A tyrosine on a loop is the landmark of this site on the SUKH-3 immunity protein from Bacillota, the target for a 73-residue helical minibinder. Every gain, loss and tie below is a computational estimate, as is every structure, and nothing was measured.

Target sequence: MFDIIYEINMLEEKYGDDFNWGTDFNCDFFQKQLARESDLTPYKKVKALAKCYSNDDVLFLLDNKSYRIYHLTYSSGEPRYIEFQNGKDVIEYIEKQYIDEYM

Starting binder: SREERERTMLLQKFKDLAFQIMFENEITGDVEPVVEALLPEFIEKTGAEFSEDVDEEARRLLREYYALYLAAQ

That tyrosine is the target's Tyr74, and at the start the binder's Phe19, Phe23 and Ala72 lay against it. Binder helix 1 supplied nearly all the contacts, including salt bridges to the target's Asp18, Lys51 and Asp56. Each round tested one binder mutation against the incumbent, the best design so far.

In round 1, Gln20→Thr gave parity in predicted affinity and was not kept. The glutamine, on helix 1, had hydrogen-bonded to the target's Asn26 and rested against Phe29, while the shorter threonine only grazed them. That hydrogen bond apparently counted for little.

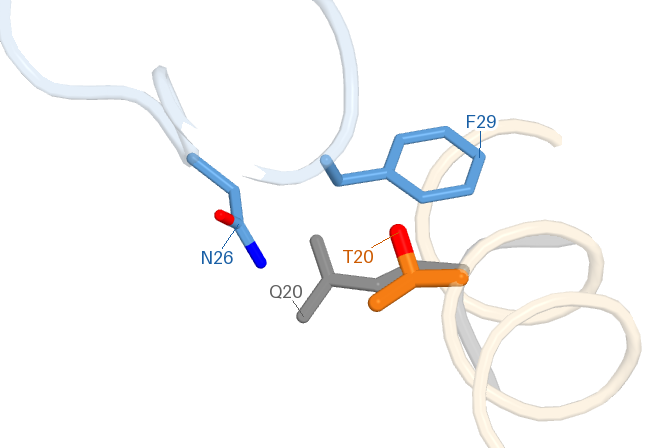
Gln20→Thr, with the old side chain in gray, the new one in orange, and the target's Asn26 and Phe29 in blue. In every panel, a dashed line is a polar contact in that particular model; the description keeps to bonds found in a majority of the models.

Round 2 tried Phe19→Asp, and predicted binding went sharply downward. The helix 1 ring had leaned on the target's Tyr74, and with aspartate the binder could not be placed reliably. A small, charged group was probably a poor substitute against an aromatic surface.

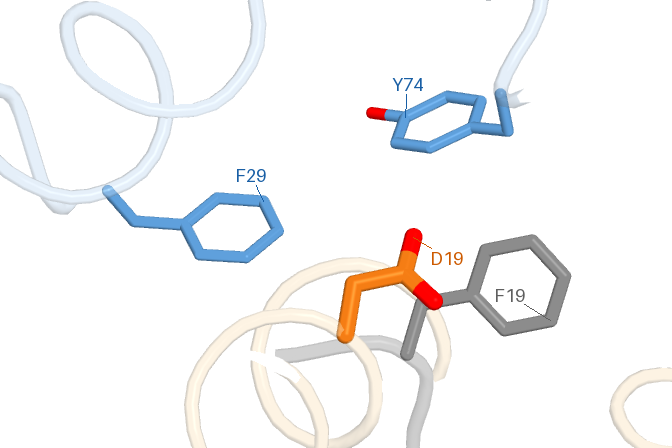
Phe19→Asp beside the target's Phe29 and Tyr74.

As for Arg2→Met in round 3, modelled binding was essentially unaffected. This arginine at the start of helix 1 had no lasting contact with the target, and methionine merely brushed its Asp18. The incumbent stayed.

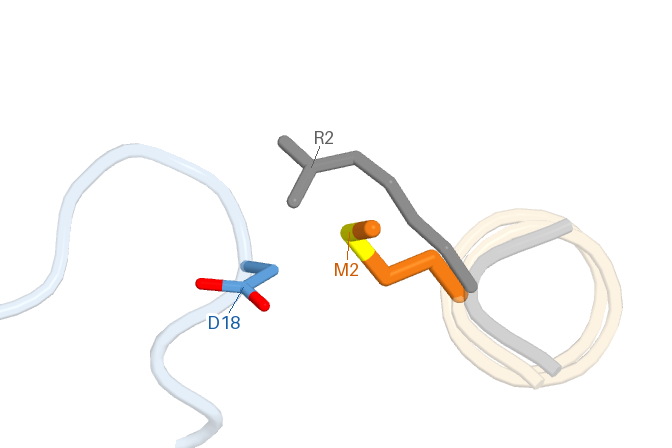
Arg2→Met near the target's Asp18.

Round 4, Asp16→Gln, came back with predicted affinity far down. The aspartate, midway along helix 1, had formed a salt bridge with the target's Lys51, despite sitting close to its like-charged Asp56. Removing the charge might have eased that repulsion, but it left no dependable binding mode, suggesting that the bridge mattered more.

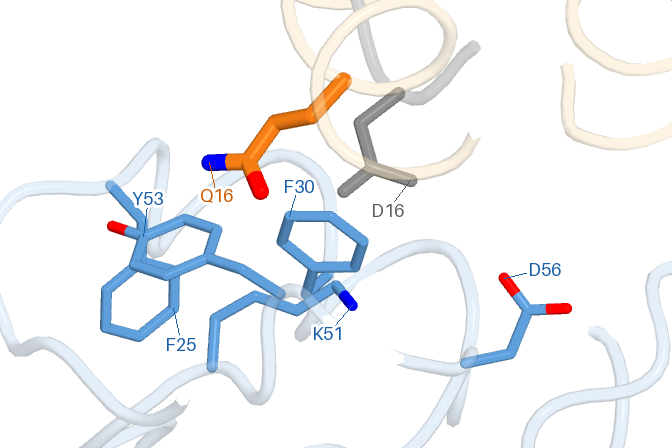
Asp16→Gln among the target's Phe30, Lys51, Tyr53 and Asp56.

The Asp16→Pro variant of round 5 brought a large loss of predicted affinity. Again the charge facing the target's Lys51 was gone and the binder's placement was uncertain. Proline, which lacks a backbone NH, may also have disturbed the helix.

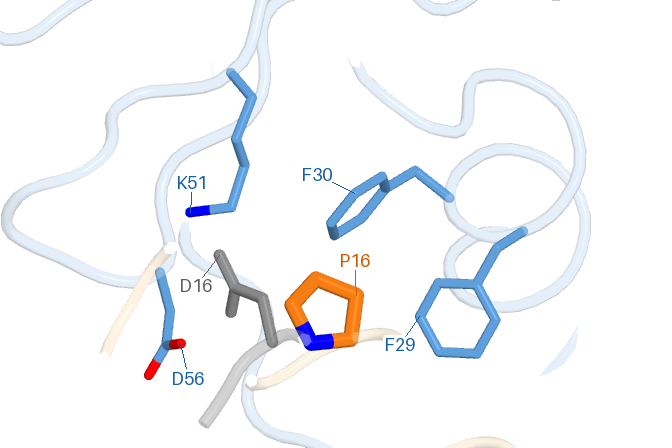
Asp16→Pro with the target's Phe29, Phe30, Lys51 and Asp56.

With Asp16→Ser in round 6, the direction of computed binding was steeply downward. Serine is small and polar, yet it gave no trustworthy complex either. Three very different replacements had fared alike, pointing to what they all lacked: a negative charge for the target's Lys51.

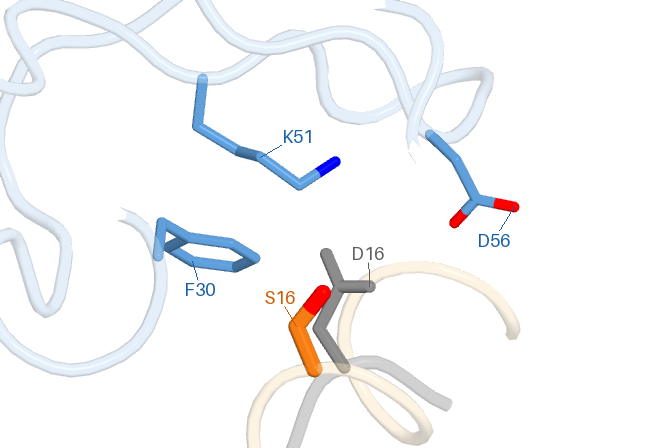
Asp16→Ser with the target's Phe30, Lys51 and Asp56.

Under Phe19→Gly in round 7, expected binding suffered badly. The ring's contact with the target's Tyr74 gave way to a faint touch on Phe29, and the binder's Ala72 also came off Tyr74. The missing bulk likely left that patch unsupported, and glycine's flexibility may have added to the cost.

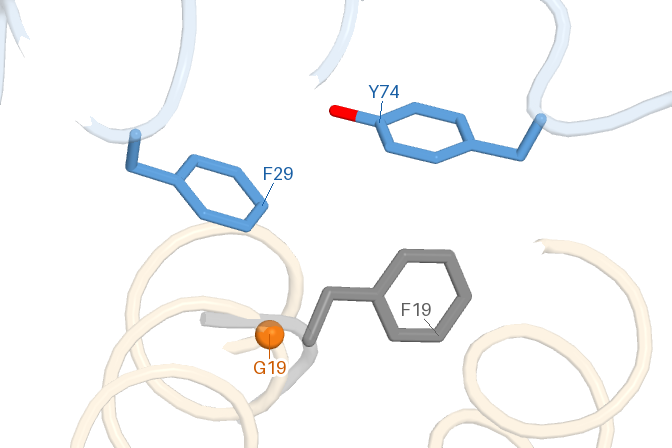
Phe19→Gly beside the target's Phe29 and Tyr74.

Round 8, Ala72→Gln, registered a large rise in predicted affinity and became the incumbent. Alanine, near the end of helix 3, had simply rested on the target's Tyr74. Glutamine kept that contact and added hydrogen bonds to the Tyr74 backbone and the target's Gln33. Its long side chain ends in an amide that can both donate and accept, which plausibly let it fasten helix 3 across a target loop and helix.

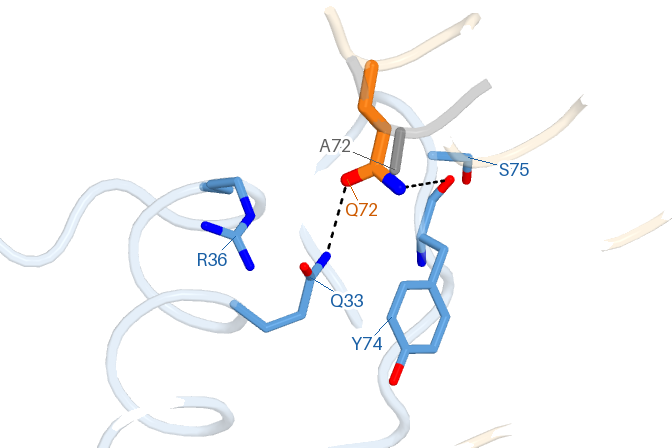
Ala72→Gln, the old binder overlaid on the new pose, with the target's Gln33, Arg36, Tyr74 and Ser75.

In round 9, Gln72→Val produced a loss of predicted affinity, so glutamine stayed. Valine still met the target's Tyr74 but could make neither hydrogen bond. Elsewhere, the binder's Phe23 gained contact with Tyr74 as Lys15 lost it, and Asp16 left the target's Phe30. Nonpolar contact alone seemed unable to replace the amide.

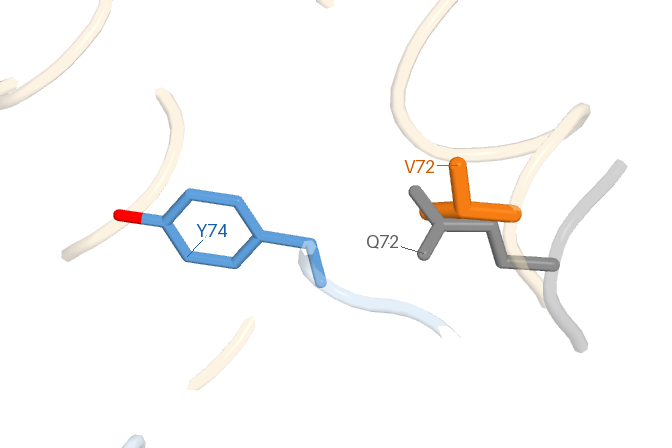
Gln72→Val, the old binder overlaid on the new pose, with the target's Tyr74.

Round 10 tested Gln20→Arg, and modelled binding headed far downward. Arginine kept contact with the target's Phe29 but not Asn26. The binder's Thr8 and Lys15 also came away from the target's Ser54 and Tyr74, and Gln72 lost its hydrogen bond to Gln33. Since threonine had shed the Asn26 bond harmlessly, arginine's length or charge was the likelier problem.

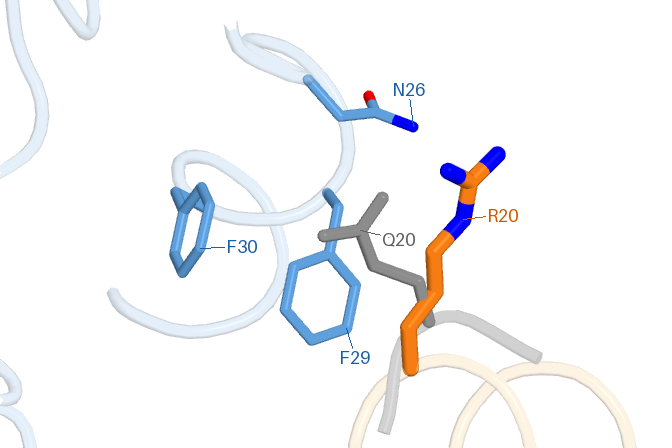
Gln20→Arg with the target's Asn26, Phe29 and Phe30.

With Leu61→Arg in round 11, predicted binding improved, and the mutation was carried forward. Neither residue at this helix 3 position held a steady contact with the target, although the binder's Leu68 now settled against the target's Tyr74. The helix may have shifted a little, but the contacts did not establish a cause.

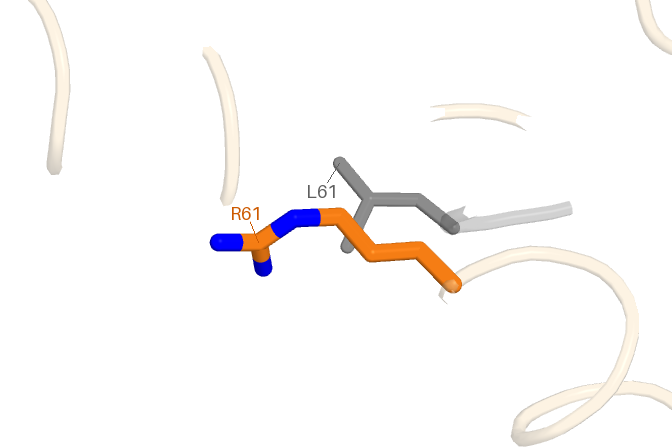
Leu61→Arg, with no target residue close enough to draw.

Round 12, Arg5→Tyr, read flat for computed affinity and was not adopted. On helix 1, a salt bridge to the target's Asp18 was exchanged for packing against it and hydrogen bonds to the backbone of Asp18 and Asn20. Contact with the target's Tyr102 persisted, and the binder's Met9 picked up Asp18, all without evident benefit.

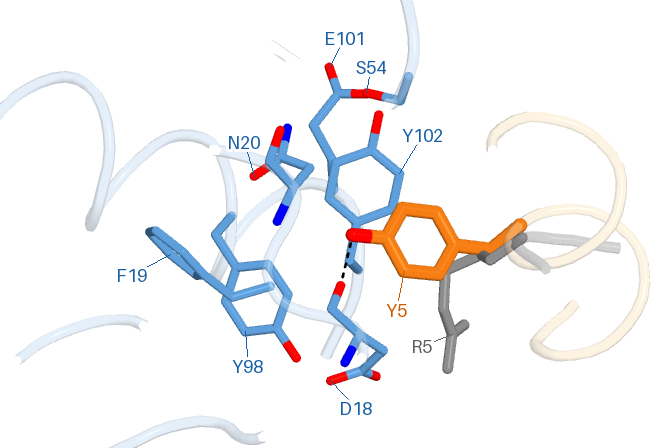
Arg5→Tyr near the target's Asp18, Asn20 and Tyr102.

The Glu24→Thr variant of round 13 matched the incumbent in predicted affinity and did not replace it. The helix 1 glutamate had been hydrogen-bonding to the target's Asn26, whereas threonine found no regular partner. Once more, a bond to Asn26 looked dispensable.

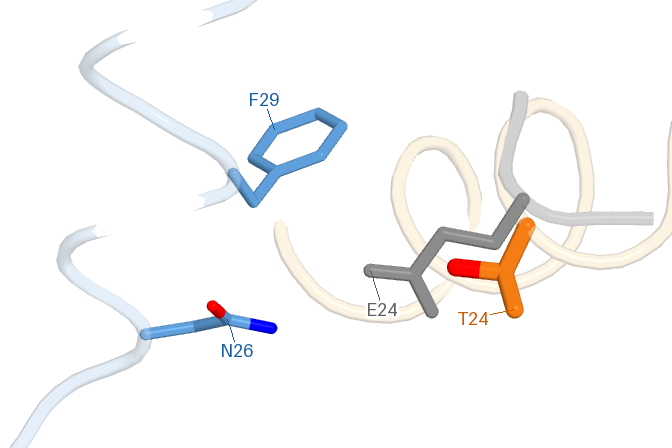
Glu24→Thr near the target's Asn26 and Phe29.

Round 14 made Phe19→Met, and expected binding moved in neither direction. Methionine lay against the target's Tyr74 as the ring had, while the binder's Met9 and Lys13 gained contacts with the target's Asp18 and Tyr53, respectively. Set beside aspartate and glycine, this suggested a need for hydrophobic bulk, aromatic or otherwise. Phenylalanine remained.

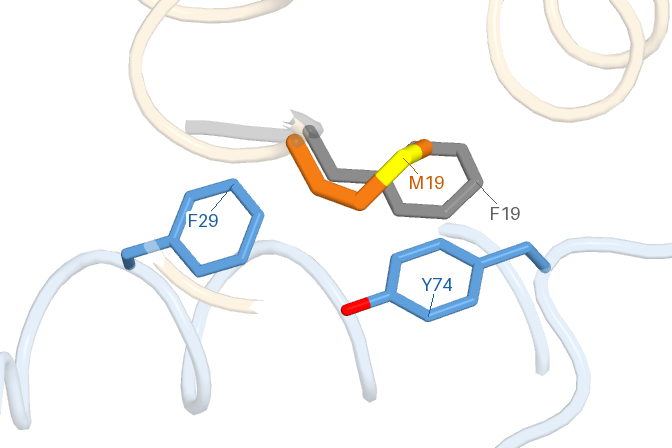
Phe19→Met beside the target's Phe29 and Tyr74.

As for Phe42→Leu in round 15, modelled binding improved, making it the incumbent. This helix 2 position had no persistent target contact before or after. Better packing within the binder is conceivable, but the contacts left the gain unexplained.

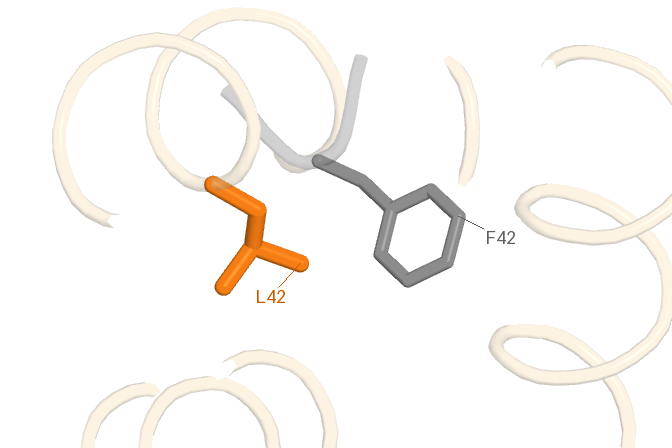
Phe42→Leu, with no target residue near enough to show.

Round 16, Leu68→Lys, came back level in predicted affinity, and leucine was retained. Lysine preserved this helix 3 contact with the target's Tyr74 and added hydrogen bonds to Ser75 and the Thr73 backbone. Such bonds compete with water, which may be why they brought no net advantage.

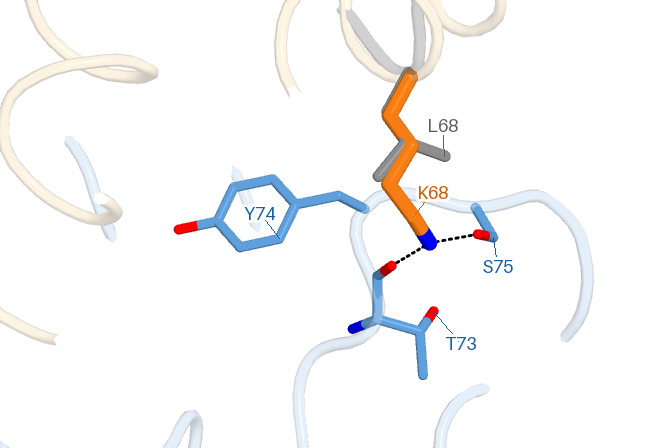
Leu68→Lys with the target's Thr73, Tyr74 and Ser75.

In round 17, Arg5→Ser yielded parity in computed affinity, leaving the incumbent in place. By then the arginine's only contact was with the target's Tyr102, and serine maintained it. Together with the tyrosine result, this implied a tolerant position.

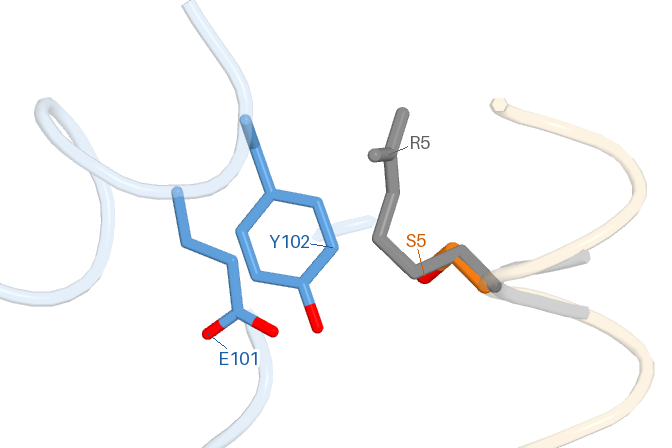
Arg5→Ser near the target's Glu101 and Tyr102.

Round 18 tried Phe23→Ile, and predicted binding moved downward. Both side chains reached from helix 1 to the target's Phe29 and Arg36, but with isoleucine the binder's Phe19 lost the target's Phe29, and Leu68 lost Tyr74. The flat ring may have seated the surrounding interface better than a branched side chain could.

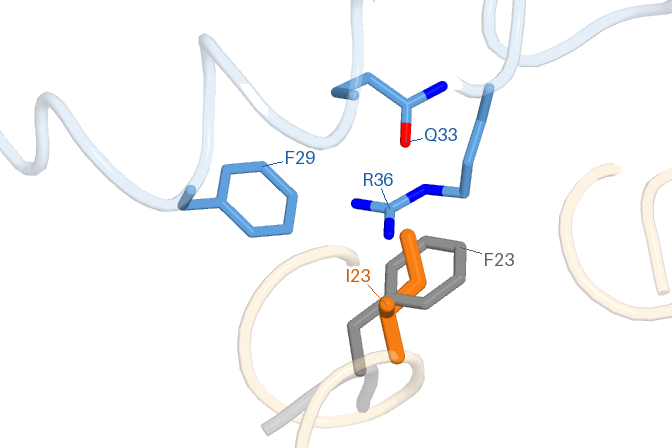
Phe23→Ile with the target's Phe29, Gln33 and Arg36.

The best design overall was the round 15 incumbent, carrying Ala72→Gln, Leu61→Arg and Phe42→Leu. It ranked far above the start, with a confidently predicted interface.

Final binder: SREERERTMLLQKFKDLAFQIMFENEITGDVEPVVEALLPELIEKTGAEFSEDVDEEARRRLREYYALYLAQQ

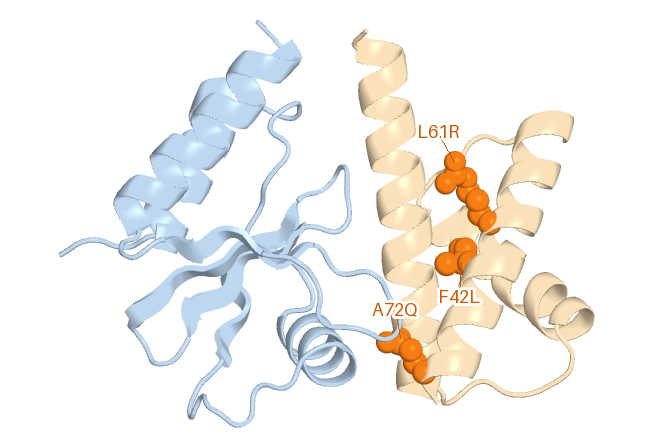
The whole final complex, with the target in pale blue, the binder in pale orange, and side chains that differ from the start as orange spheres.

For this target, the predictions favored a negative charge at binder position 16 facing the target's Lys51, a bulky hydrophobic residue such as Phe or Met at 19 against its Tyr74, and Phe over Ile at 23 beside its Phe29 and Arg36. On helix 3 they favored Gln72, which could both lie on the target's Tyr74 and hydrogen-bond to Gln33. Away from the interface, the binder's Arg61 and Leu42 were preferred for unclear reasons. Its Thr8, Met9, Gln12 and Lys15 covered the target loop from Tyr53 to Asp56, but were never varied.

Binder positions 2, 5, 24 and 68 tolerated the replacements tried, as position 20 did threonine, and extra hydrogen bonds were no guarantee of a predicted gain. What the predictions argued against was neutralizing Asp16, putting Asp or Gly at 19, placing Arg at 20, or trading the Gln72 amide for a small nonpolar side chain.